The starting design is an antibody Fv set against a helix-turn-helix domain-containing protein from Phyllobacteriaceae. All the structures and binding effects here are inferred by computation, and none has been observed in an experiment.

Target sequence: MTATDPLLKAREVADMLRISIPSLYRRIDDGTIPPPIKLGHLSRWSRADVMAALASAKGREAAHGRSR

Starting heavy chain (HC) and light chain (LC) variable domains: VH: EVKLVESGGGLVQPGGSLKLSCATSGFTVSSFNMYWVRQNSEKRLEWVAFIRGKNGKIFYADIVKGRFTISRDNAKNTLYLQMSRLKSEDTAMYYCTRYDLKYDPSTNEDYVDNDWGQGTLVTVSA VL: DIQMTQTTSSLSASLGDRVTISCRASQDVDEILNWYQQKPDGTVKLLIFYAEYLNSGVPSRFSGSGSGTDYSLTISNLEQEDIATYFCQQGEDKPYTFGGGTKLEIL

This is the structural model for those sequences.
């Protein structure tokens, strides 16, 4: 996380991914999206971490669909 | 048919103990996030304890920590709340509940599996 | 702890009315906000989850809205069966606190 990588709220992450907030939390629960950084009671995400997790998930889907 | 039935409530003196049971059917208790929630005479609802289905991790409200123990018996499909060193402020109707965020692929919609029992009354009185 | 406030403790309305029940959090709860209905017999039912999503089997005359610290439940075309107490609950952070409830009576 860098000074140019502002933290995002749940609504902002959901909008970026074009999914609902319930879908976001299901993806957190299944490990696709990292859990939030807690600042007190506040939940925040790094945009870079979210994008990196999506890239890893895309790679896993491609490998899974072609393997075995 | 999902069903949750609480039992074990009653009248107890301060400092006493009670063990509440929540008999469940229609789902596997160890597969769901299970909660104890209480409601006092002023109708205020208060979360008491939680056991996560996924990994069995347990959490307590600070006001009951060290005095209450949540547990489950998977063979009996039953959730428990062991209460010790009871105080007058523990007087409440105790509900067993589940709350799990789910997805229905046939409708492409999120929903929550949420069910509450009828409650069991605990009265702590001198 | 995150405090949840329902400033209206009791409200009366007529059949067919539209009513709105408010809930305010002491800090941002990021739309992780549930609405529960408790009937006079004590039966509790989840109506709305994550601020705006209608749970399965709940009539469409119920709706939820809000963001940040301010949330509301709206009941359109009020029916006799809607006599109940309505509670908001935040699920953002432990302890998962409830509002004090709003008791709805139908004249």
């Amino acid at each position: 996380m860098t000074a140019t990588d502002p933290l995002l709220k749940a609504r902002e992450v959901a909008d970026m991914l074009r999914i609902s907030i319930p879908s976001l939390y299901r993806r957190i629960d299944d490990g696709t999206i990292p859990p939030p950084i807690k600042l007190g009671h506040l939940s925040r995400w790094s945009r870079a971490d979210v994008m990196a997790a999506l890239a890893s998930a895309k790679g896993r889907e491609a490998a899974h669909g072609r393997s075995r | 048919e999902v069903k949750l039935v609480e039992s074990g409530g009653g009248l107890v003196q301060p400092g006493g103990s009670l063990k509440l049971s929540c008999a469940t059917s229609g789902f596997t208790v160890s597969s769901f996030n299970m909660y104890w929630v209480r409601q006092n005479s002023e109708k205020r609802l208060e979360w008491v304890a939680f056991i996560r289905g996924k990994n069995g991790k347990i959490f307590y409200a600070d006001i009951v920590k060290g005095r209450f123990t949540i547990s489950r018996d998977n063979a009996k499909n039953t959730l428990y709340l062991q209460m010790s060193r009871l105080k007058s402020e523990d007087t409440a109707m105790y509900y067993c509940t589940r709350y799990d965020l789910k997805y229905d692929p046939s409708t492409n919609e999120d929903y929550v599996d949420n069910d509450w029992g009828q409650g069991t009354l605990v009265t702590v009185s001198a | 702890d995150i405090q949840m406030t329902q400033t209206t403790s009791s409200l009366s309305a007529s059949l067919g009315d539209r009513v709105t029940i408010s809930c305010r959090a002491s800090q941002d709860v990021d739309e992780i906000l549930n609405w529960y209905q408790q009937k006079p017999d004590g039966t509790v039912k989840l109506l709305i989850f994550y601020a705006e999503y209608l749970n399965s089997g709940v009539p469409s005359r119920f709706s939820g809205s809000g963001s940040g610290t301010d949330y509301s439940l709206t009941i359109s075309n009020l029916e006799q069966e809607d006599i109940a107490t309505y509670f908001c609950q935040q699920g953002e952070d432990k302890p998962y606190t409830f509002g004090g409830g709003t008791k709805l009576e139908i004249l």

Numbering runs sequentially along each chain. Binder residues are marked HC or LC, and unmarked residues are the target's.

The HC meets the helix carrying P22, R26 and D29. HC L101 and HC Y103 lie against R26, HC D110 pairs with its charge, and HC K54 pairs with D29. LC I32, LC F49, LC Y50 and LC Y53 cover the patch around I21, P22 and Y25. Acidic LC residues face K9, R11 and K38, while LC CDR-L3 reaches H41 and S43. Each variant is compared with the reference, meaning the best design so far.

## Variant 1: LC 53 and 93

The LC swaps are Y to F at position 53 and D to F at position 93. LC Y53 rests against S20 and P22. LC D93 forms a salt bridge with K38 and hydrogen-bonds to H41.

The modelled interface deteriorates sharply. No reliable pose emerges, so new contacts cannot be read. Phenylalanine can supply neither of the aspartate's polar bonds, which is a likely cost, although the lost tyrosine hydroxyl could also matter.

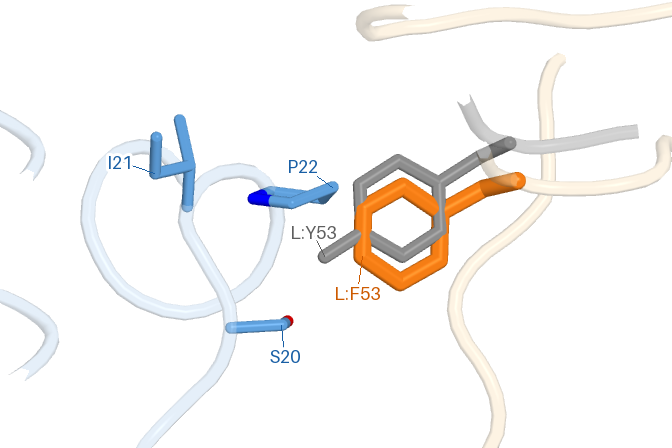
Y to F at LC position 53 beside S20, I21 and P22, with the old side chain gray, the new one orange and the target's residues blue. Throughout, dashed lines are the polar contacts of just the one model drawn; a bond that most other predictions lack is treated as absent in the text.

## Variant 2: HC 102

The only swap is K to G at HC position 102, where the lysine just grazes R26.

By the score, this variant is about level with the reference, which stays. Glycine also grazes R26, and HC K54 loses its salt bridge with D29. The lysine side chain appears to contribute little.

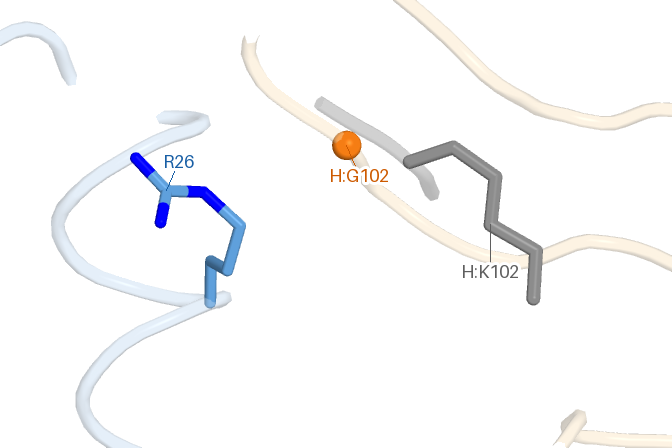
K to G at HC position 102, next to R26.

## Variant 3: LC 52 and 93

Here the LC takes E to W at position 52 and D to H at position 93. LC E52 pairs with R11, and LC D93 bonds to K38 and H41.

The result is far inferior by the score, and the model cannot place the antibody with confidence. Both swaps remove a negative charge facing a basic residue and add a ring, so either could be responsible.

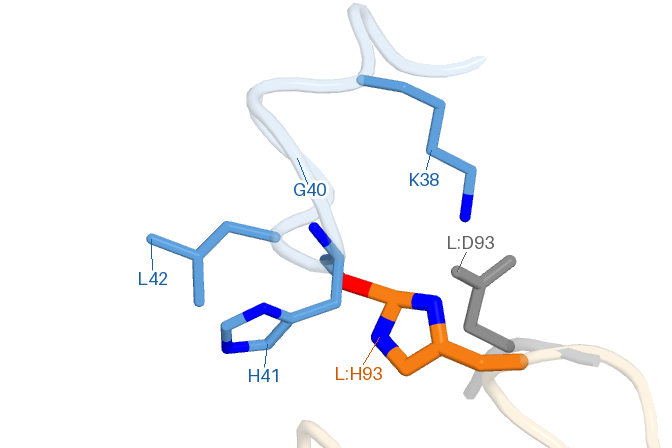
D to H at LC position 93, with K38, G40, H41 and L42.

## Variant 4: HC 103, LC 30 and 50

This variant combines Y to G at HC position 103, D to Y at LC position 30 and Y to N at LC position 50. HC Y103 leans on R26, LC D30 touches A10, and LC Y50 spans I21, P22 and Y25.

There is a large deterioration in the modelled interface, with no dependable pose. Two aromatic contacts and an acid go at once. A polar asparagine plausibly suits the nonpolar patch poorly, but the effects cannot be separated.

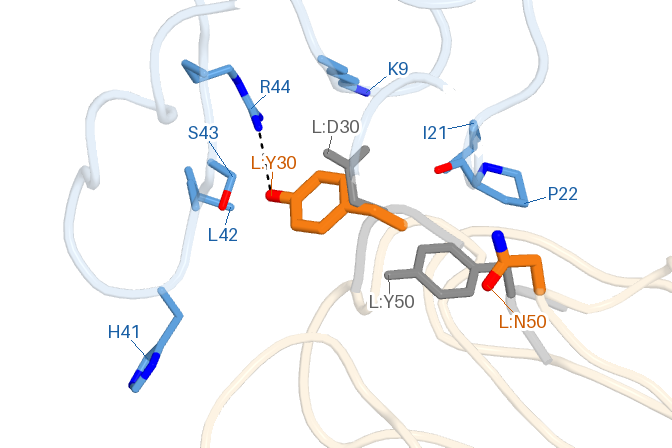
D to Y at LC position 30 and Y to N at LC position 50, with K9, I21, P22 and H41 through R44.

## Variant 5: HC 102 and LC 31

K to V at HC position 102 comes with E to D at LC position 31. The lysine brushes R26, while the glutamate pairs with R11 and lies against I21.

This pair is inferior by the score and leaves the pose uncertain. Aspartate keeps the charge but is one methylene shorter, perhaps too short to serve both R11 and I21. The branched valine might also constrain HC CDR-H3.

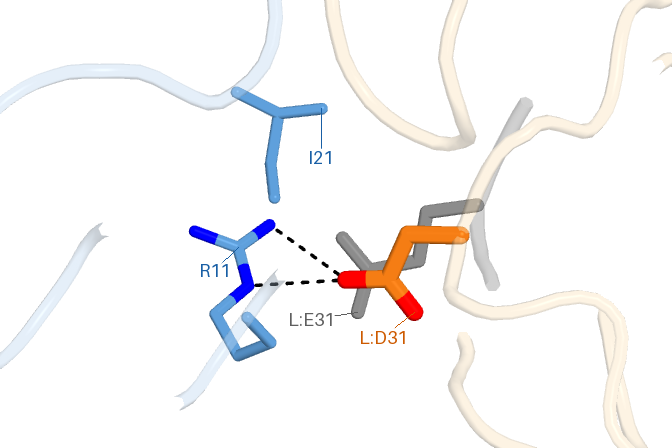
E to D at LC position 31, near R11 and I21.

## Variant 6: HC 102, LC 31 and 53

The swaps are K to Q at HC position 102, E to M at LC position 31 and Y to V at LC position 53. The old residues respectively skim R26, engage R11 and I21, and cover S20 and P22.

The modelled interface deteriorates, and no trustworthy pose is found. Methionine has length but no charge for R11. Together with variant 5, this hints that LC 31 needs both, though neither variant tests it alone.

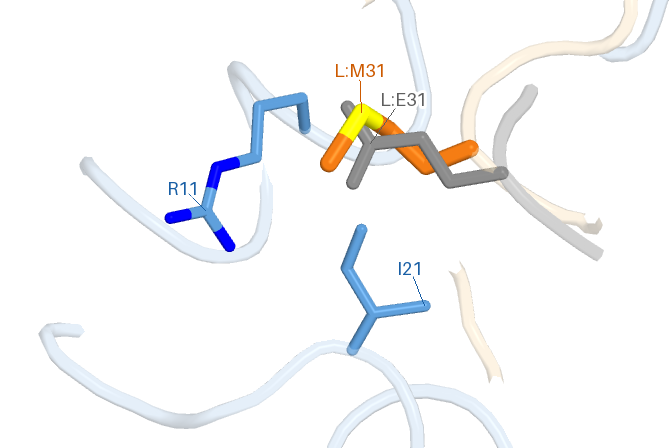
E to M at LC position 31, near R11 and I21.

## Variant 7: HC 102, LC 28 and 92

K to G at HC position 102 is joined by D to E at LC position 28 and E to D at LC position 92. HC K102 has marginal contact with R26, and LC D28 pairs with K9. LC E92 hydrogen-bonds to the side chain and backbone of S43, and through its own backbone to K38.

The variant is superior by the score and becomes the reference, with all three swaps carried forward. LC E28 now bridges both K9 and R44. LC D92 keeps its bonds to K38 and S43, apart from the one to the S43 backbone. HC G102 still only grazes R26, and HC L101 loses contact with it. Since the glycine alone made little difference, the acids probably supply the gain, perhaps through glutamate's longer reach at LC 28.

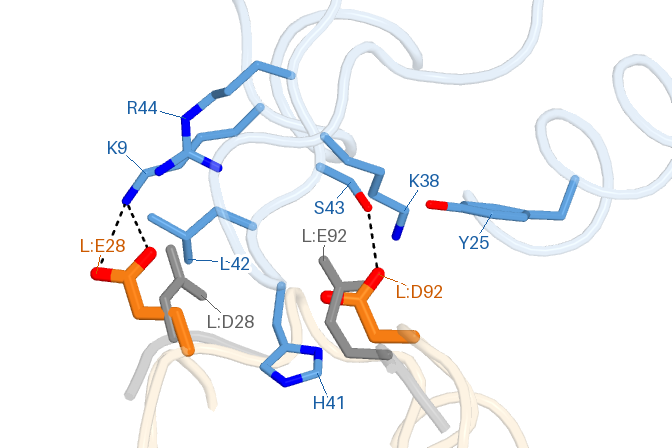
E to D at LC position 92 and D to E at LC position 28, with K9, Y25, K38 and H41 through R44.

## Variant 8: HC 52 and 101

The HC takes R to K at position 52 and L to I at position 101. In the current reference, HC R52 forms a salt bridge with D29, and HC L101 sits against P22 and Y25.

The modelled interface deteriorates, so neither swap is kept. The lysine makes no lasting contact, and the isoleucine hardly reaches P22. The pose shifts, with some new LC contacts forming while LC D92 loses its bonds to K38 and S43. Isoleucine branches closer to the backbone than leucine and may fit this surface less well.

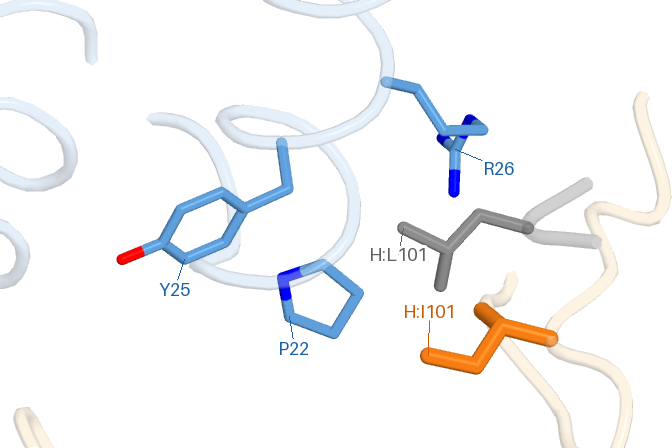
L to I at HC position 101, with P22, Y25 and R26.

## Variant 9: LC 28, 31 and 93

The LC receives E to R at position 28, E to F at position 31 and D to F at position 93. These acids pair with K9 and R44, with R11, and with K38, respectively.

By the score it is far inferior, and no convincing pose remains. Removing three acids from a basic surface probably costs several salt bridges, and arginine may add repulsion.

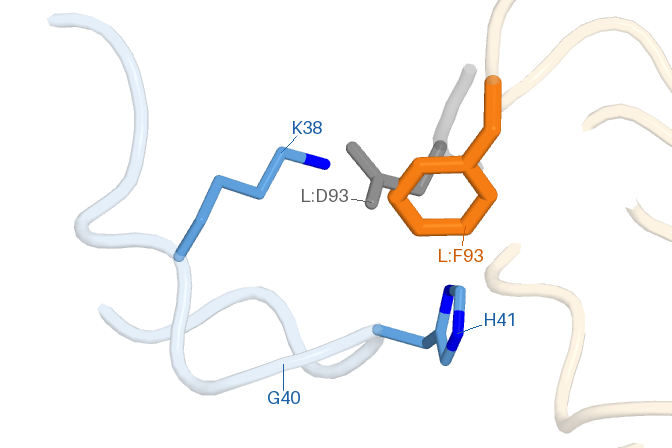
D to F at LC position 93, with K38, G40 and H41.

## Variant 10: HC 110 and LC 28

D to N at HC position 110 accompanies E to D at LC position 28. HC D110 hydrogen-bonds to S20 and S23 and touches P22, while LC E28 bridges K9 and R44.

The variant is inferior by the score. Asparagine keeps those three contacts. LC D28 pairs with R44 and touches L42 but misses K9. The pose shifts, breaking the salt bridges from HC R52 to D29 and from LC D30 to R44. This fits a preference for the longer acid at LC 28, though the charge lost at HC 110 may contribute.

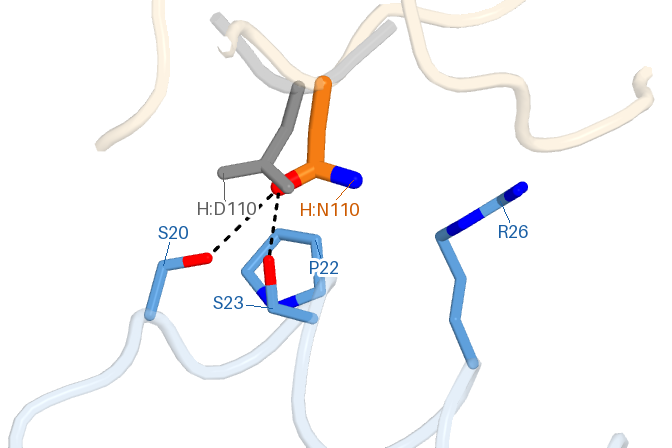
D to N at HC position 110, with S20, P22, S23 and R26.

## Variant 11: LC 27

The single swap is Q to S at LC position 27, where glutamine rests against H41.

The modelled interface improves, and the serine is carried into the new reference. It still touches H41, and HC L101 regains contact with R26. A small side chain seems sufficient here, but the contacts do not clearly explain the gain.

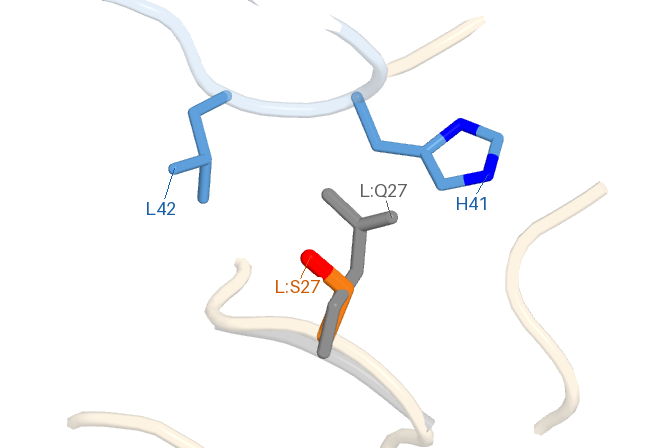
Q to S at LC position 27, beside H41 and L42.

## Variant 12: HC 110

This swap is D to P at HC position 110. The aspartate hydrogen-bonds to S20 and S23 and lies against P22.

The modelled interface deteriorates greatly. Proline keeps the P22 contact but loses both hydrogen bonds. LC F49 also leaves P22, and LC D30 loses its bridge to R44. Proline has no polar group to offer the serines, and its ring may distort the loop.

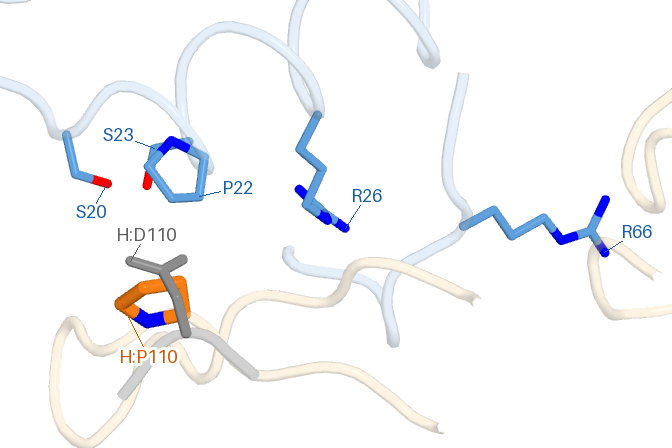
D to P at HC position 110, with S20, P22, S23, R26 and R66.

## Variant 13: LC 50 and 91

The LC takes Y to V at position 50 and G to T at position 91. LC Y50 covers I21, P22 and Y25, while LC G91 has no consistent target contact.

This variant is superior by the score, and both swaps enter the reference. Valine keeps I21 and P22 but gives up Y25, and threonine makes no stable contact with the target. The HC G102 backbone gains a hydrogen bond to R26, while HC L101 leaves P22 and HC D110 loses S23. A compact nonpolar group may let the helix settle differently, or threonine may steady its own loop. Neither swap is tested separately.

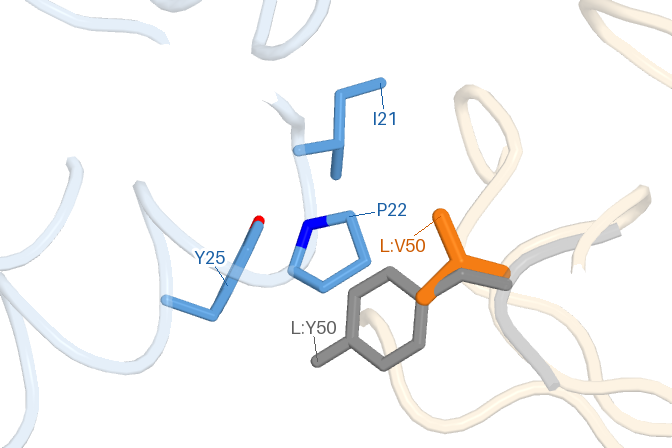
Y to V at LC position 50, with I21, P22 and Y25.

## Variant 14: HC 103

Y to G at HC position 103 is now made alone. The tyrosine lies against R26.

The score rates this variant inferior. Glycine scarcely meets R26, and HC L101 loses that contact too. The ring probably gives the arginine a broad surface to lie on and helps hold the loop in place.

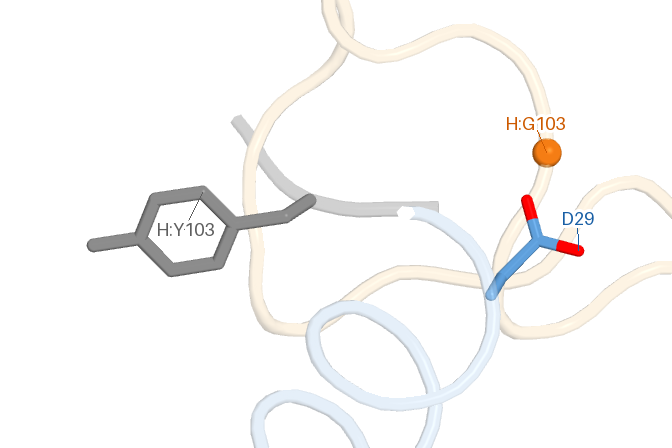
Y to G at HC position 103, with D29 drawn and the old binder overlaid on the new pose.

## Variant 15: HC 52

R to K at HC position 52 is made by itself. The arginine touches D29, forms a salt bridge with it and hydrogen-bonds to its backbone.

The modelled interface fares about the same, and the reference keeps arginine. Lysine retains only the salt bridge, so positive charge seems to be enough. That points toward the isoleucine as the cost in variant 8, although the reference has changed since then.

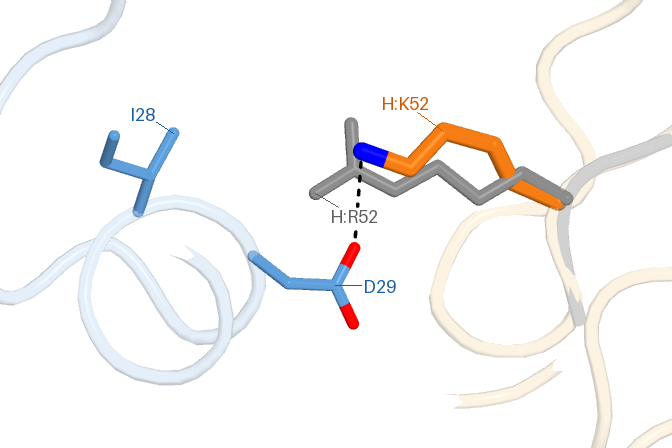
R to K at HC position 52, near I28 and D29.

## Variant 16: LC 93

The swap is D to W at LC position 93, whose aspartate pairs with K38 and both touches and hydrogen-bonds to H41.

The variant is far inferior by the score, with no credible pose. This isolates a position changed in variants 1, 3 and 9, all of which also fell sharply. Lost charge, added bulk or both could explain it, since every replacement tried has a ring.

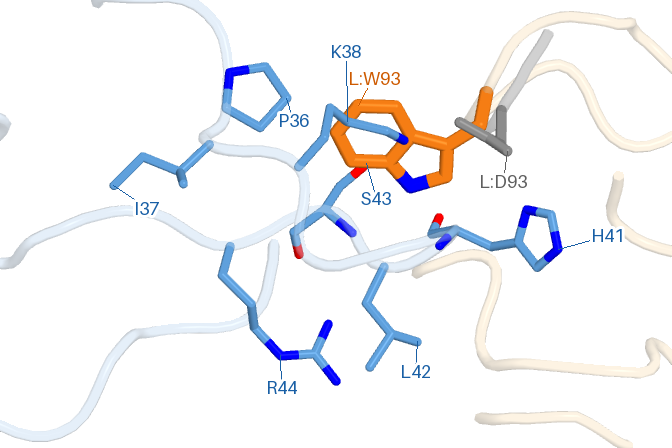
D to W at LC position 93, overlaid on the earlier design's pose, with P36, I37, K38 and H41 through R44.

## The final design

Variant 13 is the best overall. It is far superior to the start by the score, and its interface is predicted with confidence. It carries HC G102 along with LC S27, E28, V50, T91 and D92.

Final sequences: VH: EVKLVESGGGLVQPGGSLKLSCATSGFTVSSFNMYWVRQNSEKRLEWVAFIRGKNGKIFYADIVKGRFTISRDNAKNTLYLQMSRLKSEDTAMYYCTRYDLGYDPSTNEDYVDNDWGQGTLVTVSA VL: DIQMTQTTSSLSASLGDRVTISCRASSEVDEILNWYQQKPDGTVKLLIFVAEYLNSGVPSRFSGSGSGTDYSLTISNLEQEDIATYFCQQTDDKPYTFGGGTKLEIL

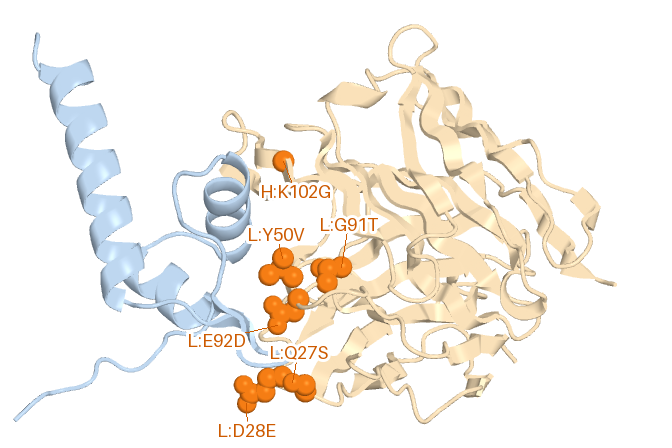
The whole final complex, with the target pale blue, the binder pale orange and the side chains that differ from the start as orange spheres.

The predictions favor an acidic LC facing the target's basic residues. The clearest case is aspartate at LC 93, opposite K38 and H41. Glutamate looks preferable at LC 28, between K9 and R44, and at LC 31 and 52 beside R11, though that evidence comes from combined swaps. LC D30 also pairs with R44, and LC D92 bonds to K38 and S43.

Along the helix, the models favor nonpolar cover for I21 and P22, with valine sufficient at LC 50 alongside LC T91. R26 is best served by HC Y103 and probably HC L101, and D29 is met by positive charges at HC 52 and 54. HC 110 appears to need a hydrogen-bonding side chain, with aspartate also pairing with R26 in the final model. Small residues suit LC 27 and HC 102.

The predictions argue against trading the LC acids for rings or positive charges, putting proline at HC 110, or stripping the ring from HC 103.